The binder, a nanobody, covered a helical, largely aromatic patch of N-alpha-acetyltransferase 11, along with the charged strands and loops beside it. All structures and binding effects here are computed predictions and may be mistaken.

Target sequence: MNIRNARPDDLMNMQHCNLLCLPENYQMKYYFYHGLSWPQLSYIAEDEDGKIVGYVLAKMEEDPDDVPHGHITSLAVKRSHRRLGLAQKLMDQASRAMIENFGAKYVSLHVRKSNRAALHLYSNTLNFQVSEVEPKYYADGEDAYAMKRDLSQMTDELRRQLVLKKNRYVVLGSEETQGGTLPDAGEACLPKNPTSKDSGSSDSTDVQDSSEDLDSIS

Starting nanobody: EVQLVESGGGLVQPGGSLRLSCAASGRTSGNYALGWYRQAPGKGRELVAGILVKTGETGYADSVKGRFTISRDNAKNTLYLQMNSLRPEDTAVYYCAFFLITDYRGRINFETYWGQGTLVTVSS

This is the structural model for those sequences.
């Protein structure tokens, strides 16, 4: 199981991962826009055969009256792979990239008011909080909960990890070493799988068929 | 309002090259993308290549990567698709597309304009 930055070559496979409910050209425009505008922010999870089993599609919001912040357009993990904490890992990777590349202070998403399963997932597993209700956000007229996850704690952790790596460099440089392998900090995060079936972060109409192979989380 | 006129299609042998052009006129300001789509007989319309005008970033479908190059001449307001090493499976009607993008508070809307298409046939 591998999580990596999405490349332009992955965009069609990411669409297939979320397929079944939308016209291809409509969804491809979304993936194309995200992948070209913010190549650093989208990630895929792939199995040992290189098949995509989950993804996160993310972007930065352009709001000059607010601090820098990102947005999760779509988050999906195949039903067969949900118990592996992939949704949390994908979300964390995108959030980390938002901090590192764009100085994001928070990340946001939208979810249908009626989608209790997705709301529960984002609130309880992914540490999002409802920030406001946006009336008639979806094309069919349904309201959305706008949800935010503050990134200050992750920013502090990333800065702390960087300081620890610098301290290792200073110790090695003080001993006048000929260069050693720099230790990497380990990652340990195994949150429970999300249970949402809905795609709720797009202002396009997202209609999700029951997919035999896929759950959409956003 | 945007109008798009494609040209440069035709009959070509396998391994050959063609250069498609798309002249755009009308409102071309704002945040937008330009792209080439194609539709083979009995198949749906698929994205071939695209370019974001604001950043100049380009993207390609896997089936054409390394063989096709999208480019734009800002002065002439013209989009190009250089197609090299053509194969019979590249046979299709090729469409130029203009996507006006509005992106605000998580809402992304595309207003799409299409040309009429230009036929490319790759055959011996």

Residues are numbered sequentially along each chain. Initially, CDR3 lay against target Lys29, Tyr30, Tyr33 and Lys59, CDR2 covered Leu36 and Ser37, and the framework met Asp9, Met28 and Phe32. Each variant carried mutations in the binder and was compared with the baseline, the best design up to that point.

Changing isoleucine 108 to valine in CDR3 was computed to be neutral. The smaller side chain still rested on target Tyr30, Tyr33 and Lys59, and its backbone gained a hydrogen bond to Tyr30. Elsewhere, binder Leu47 lost contact with target Phe32, and binder Lys54 its salt bridge with target Glu62. The baseline was unchanged.

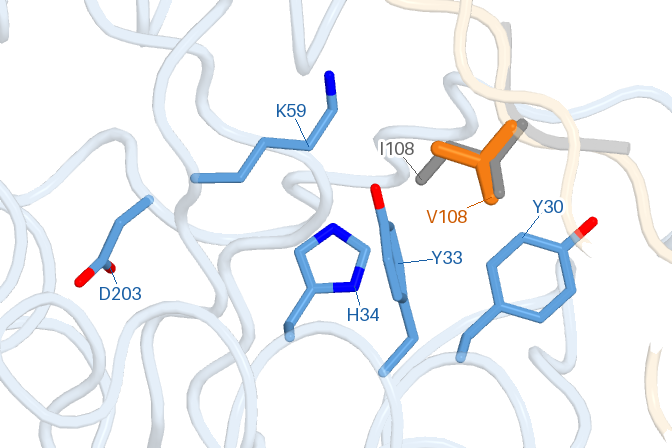
Isoleucine 108 to valine near target Tyr30, Tyr33 and Lys59, with the old side chain gray, the new one orange and target residues blue. Throughout, dashed lines are the polar contacts of just the one model drawn; only those that persist from model to model count as bonds in the text.

A variant combining leucine 52 to asparagine, tyrosine 104 to arginine and isoleucine 108 to valine was expected to be a stronger binder, and became the baseline. In CDR2, Asn52 preserved leucine's contact with target Leu36 and hydrogen-bonded to Ser37, a hydroxyl-bearing residue that leucine could only lie against. Arg104, like the tyrosine, only grazed target Glu61, and Val108 retained its three neighbors. The new bond may have contributed, but the pose also shifted, and no single mutation could be credited.

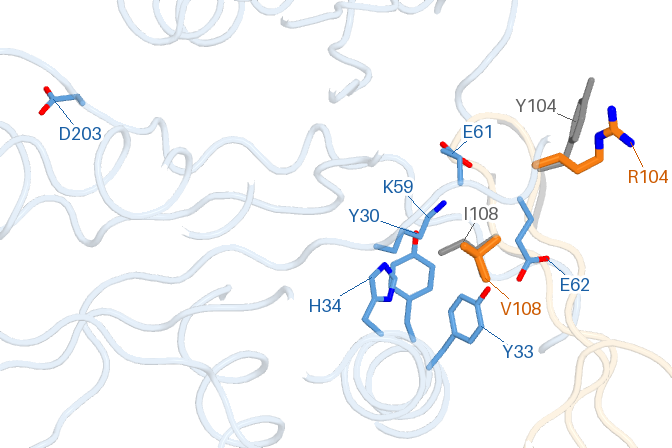
Isoleucine 108 to valine and tyrosine 104 to arginine, with target Tyr30, Tyr33, Lys59 and Glu61.

Together, isoleucine 51 to threonine, glutamate 57 to aspartate and threonine 58 to proline were expected to hurt greatly and were discarded. No reliable complex was modelled. Of these CDR2 residues, Glu57 had lain on target Leu36 and Pro39, while the others made only glancing contacts. Aspartate may have been too short, or threonine or proline may have disturbed the nanobody's own structure.

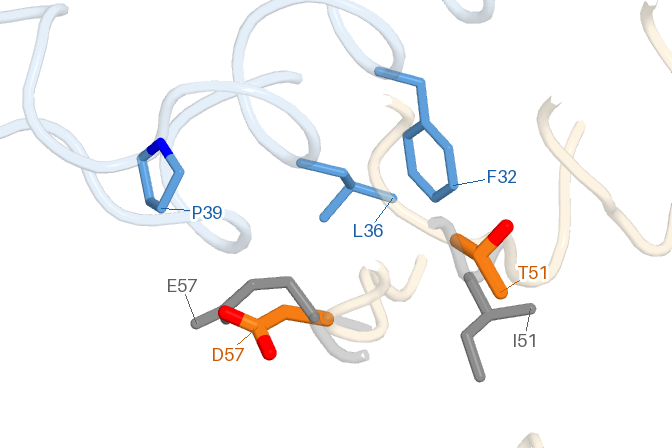
Glutamate 57 to aspartate and isoleucine 51 to threonine, overlaid on the earlier pose, with target Phe32, Leu36 and Pro39.

The combination of threonine 55 to isoleucine, threonine 58 to valine and isoleucine 101 to leucine was computed to be highly unfavorable and was dropped. Its placement on the target was uncertain. Thr55 had hydrogen-bonded to the backbone of target Leu36, which isoleucine's side chain cannot do, and Ile101 in CDR3 had rested on target Tyr33. The individual effects could not be separated.

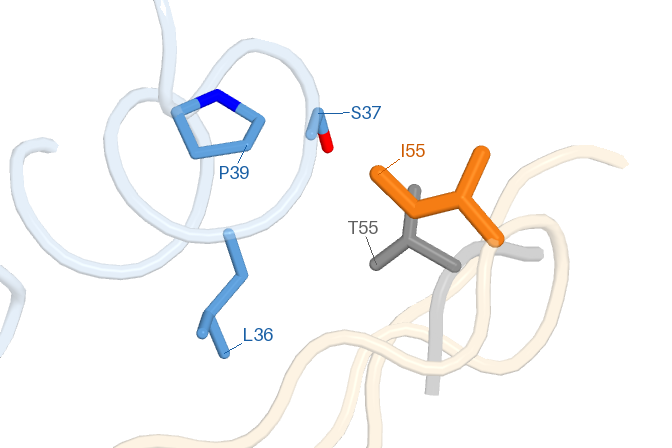
Threonine 55 to isoleucine beside target Leu36, Ser37 and Pro39.

With isoleucine 101 to lysine alone, the nanobody was expected to be a much weaker binder, so isoleucine stayed. No dependable pose emerged. A flexible, charged side chain presumably covered the ring of target Tyr33 less well than a compact hydrophobic one.

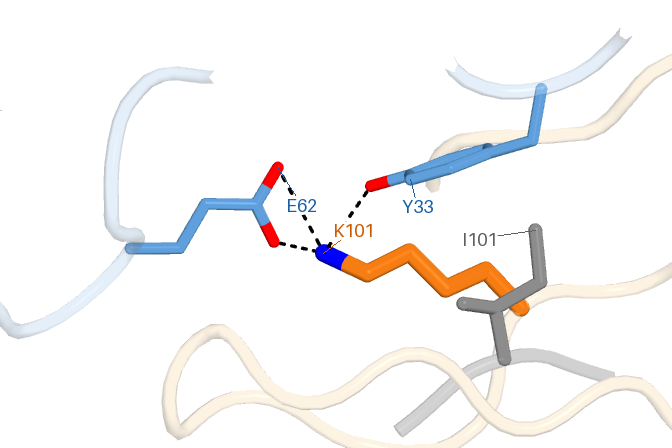
Isoleucine 101 to lysine near target Tyr33 and Glu62.

Mutating glutamate 57 to leucine was expected to help, and this variant became the baseline. Leucine lay on target Leu36 and Pro39 as glutamate had, probably suiting these nonpolar residues better than a carboxylate. Binder Thr55 also gained contact with target Ser37, and framework Lys65 a hydrogen bond to the backbone of target Asp9.

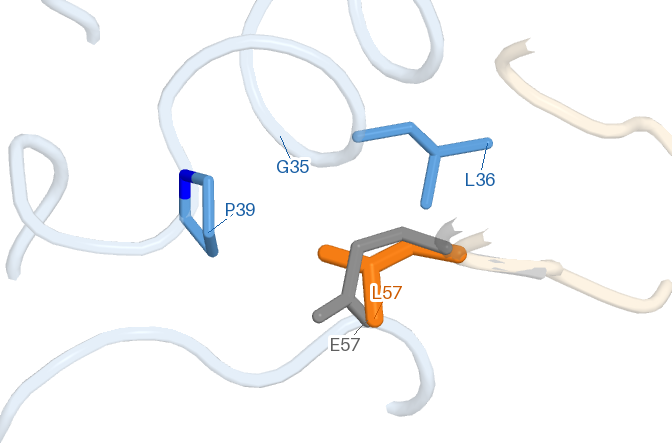
Glutamate 57 to leucine beside target Gly35, Leu36 and Pro39.

Threonine 102 to tyrosine was expected to make little difference and was not kept. Neither residue at this CDR3 position touched the target consistently, so the ring apparently had nothing to engage.

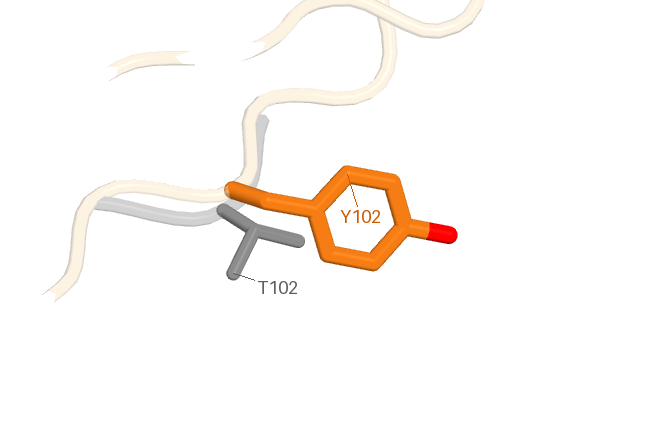
Threonine 102 to tyrosine, with no target residue near enough to be drawn.

Replacing asparagine 52 with threonine was computed to be strongly unfavorable, and asparagine remained. The variant could not be placed reliably against target Leu36 and Ser37. Since both leucine and asparagine had fitted here, threonine's shorter, beta-branched shape was a likelier cause than its polarity.

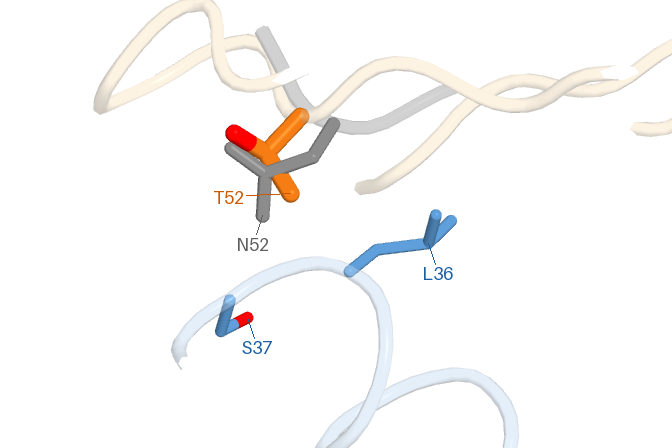
Asparagine 52 to threonine next to target Leu36 and Ser37.

For arginine 105 to glycine in CDR3, the computed effect was negligible, and the baseline stood. Salt bridges with target Glu132 and Glu134 gave way to a backbone hydrogen bond with Glu61, and binder Lys65 lost its bond to the target Asp9 backbone. The bridges may have been worth little, as is common in exposed positions, or the new bond may have compensated.

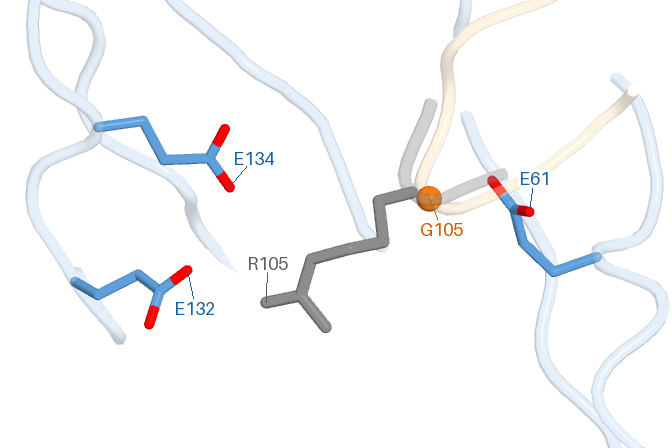
Arginine 105 to glycine, with target Glu61, Glu132 and Glu134.

The variant with aspartate 103 to glutamine was expected to bind about as well as the baseline and was not adopted. This CDR3 aspartate had hydrogen-bonded to target Tyr33 and formed a salt bridge with Lys59, but sat near the similarly charged Glu61. Glutamine left Tyr33, hydrogen-bonded to Lys59 and the Met60 backbone, and touched Glu62. The backbone bond from binder Lys65 to target Asp9 again disappeared. Gains and losses seemed to balance.

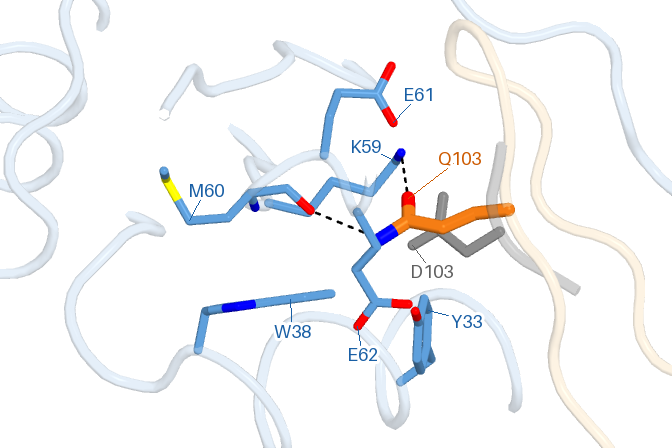
Aspartate 103 to glutamine among target Tyr33, Lys59, Met60, Glu61 and Glu62.

Asparagine 109 to threonine was expected neither to help nor to hurt, and was set aside. Asparagine at this CDR3 site had no persistent partner, and threonine merely brushed target Tyr30.

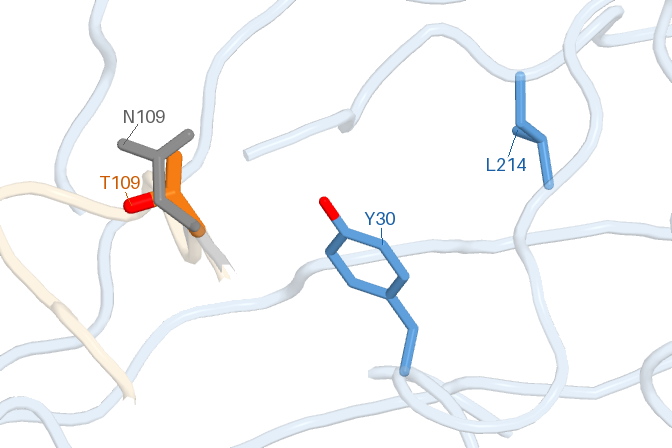
Asparagine 109 to threonine near target Tyr30 and Leu214.

Combining asparagine 52 to threonine, isoleucine 101 to valine and arginine 105 to glycine was expected to give a far weaker binder, and none was retained. The prediction found no trustworthy pose. Thr52 alone had done the same, whereas Gly105 alone had been neutral, so Thr52 could account for the loss. Whether valine could replace isoleucine against target Tyr33 remained unknown.

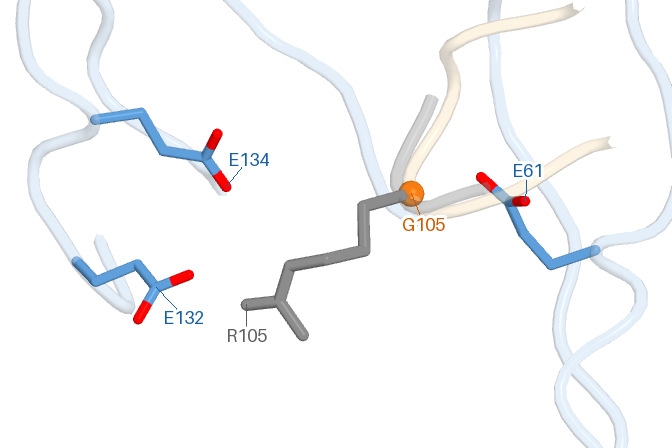
Arginine 105 to glycine, one of this variant's three mutations, with target Glu61, Glu132 and Glu134.

Leucine 57 to serine was expected to hurt substantially and was rejected. Serine still touched target Leu36 but no longer reached Pro39, and binder Thr55 lost contact with target Ser37. The ranking of leucine over glutamate and serine suggested that this site rewarded both reach and hydrophobicity.

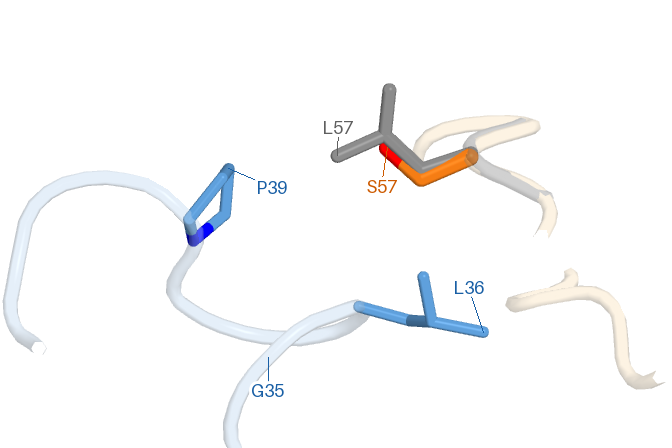
Leucine 57 to serine beside target Gly35, Leu36 and Pro39.

Mutation of threonine 55 to valine was computed to be unfavorable, so threonine stayed. The hydrogen bond to the target Leu36 backbone and the contact with Ser37 vanished, leaving only a light touch on Leu36. Because valine resembles threonine in shape, the missing hydroxyl was the probable cause, consistent with the earlier variant containing Ile55.

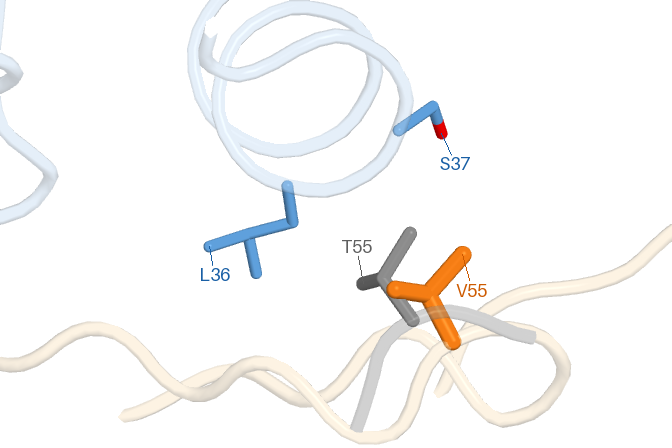
Threonine 55 to valine next to target Leu36 and Ser37.

Asparagine 109 to aspartate was computed to be neutral and was not carried forward. Neither residue held a lasting target contact, which probably explained why the added charge mattered little.

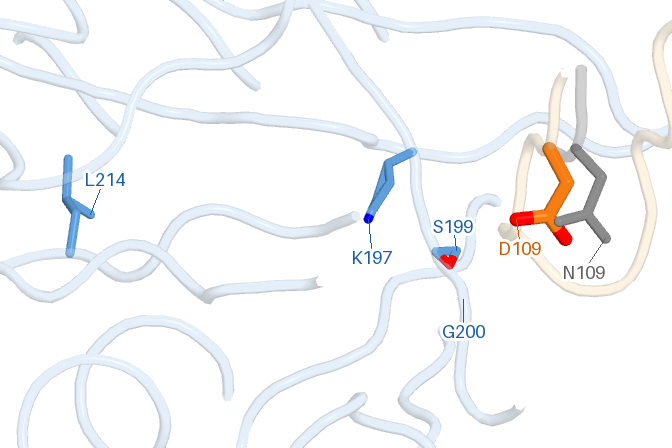
Asparagine 109 to aspartate, with target Lys197, Ser199, Gly200 and Leu214.

Arginine 107 to alanine was expected to leave binding essentially unchanged, and the baseline was kept. This CDR3 arginine had lain against target Tyr137 and hydrogen-bonded to its backbone, whereas alanine scarcely reached it. Binder Lys65 also lost its bond to the target Asp9 backbone. These contacts apparently contributed little.

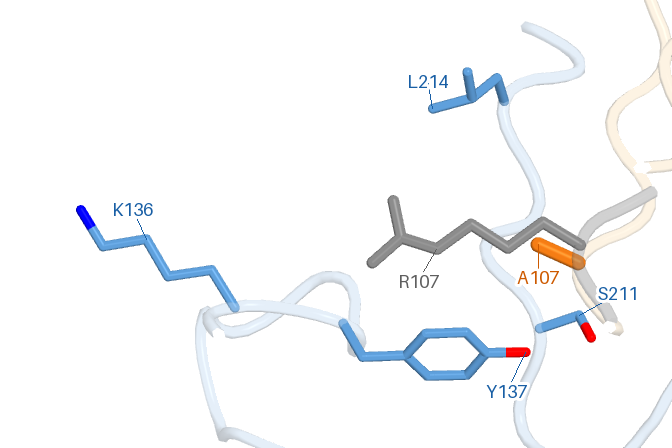
Arginine 107 to alanine near target Lys136 and Tyr137.

The best design overall carried Asn52, Leu57, Arg104 and Val108. It was expected to be a much stronger binder than the starting nanobody, although its interface was predicted with only moderate confidence.

Final nanobody: EVQLVESGGGLVQPGGSLRLSCAASGRTSGNYALGWYRQAPGKGRELVAGINVKTGLTGYADSVKGRFTISRDNAKNTLYLQMNSLRPEDTAVYYCAFFLITDRRGRVNFETYWGQGTLVTVSS

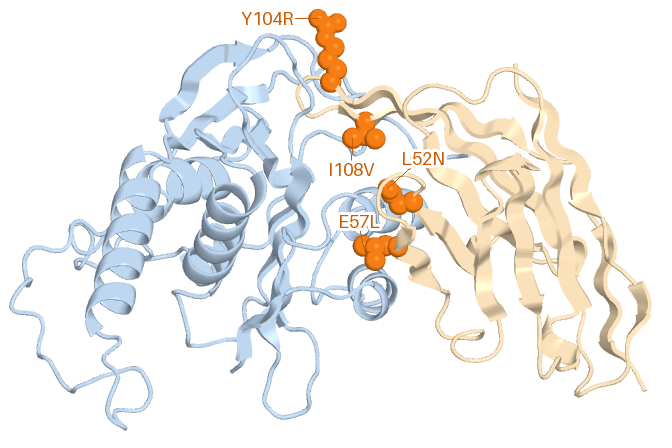
The final complex, with the target pale blue, the binder pale orange and side chains that differ from the start as orange spheres.

The predictions favored a close CDR2 fit around target Leu36, Ser37 and Pro39: asparagine at binder position 52, a hydroxyl at 55 to bond with the target backbone, and a hydrophobic residue at 57 long enough to reach Pro39. In CDR3, they favored keeping Ile101 on target Tyr33, with either valine or isoleucine at 108. Binder Phe99 and Phe110 added nonpolar cover over target Lys29, Tyr30 and Tyr33 but were never varied. Positions 102, 103, 105, 107 and 109 tolerated the single mutations tried, even where salt bridges were lost. The substitutions to avoid, by these predictions, were threonine at 52, a purely nonpolar residue at 55, a small polar residue at 57 and lysine at 101.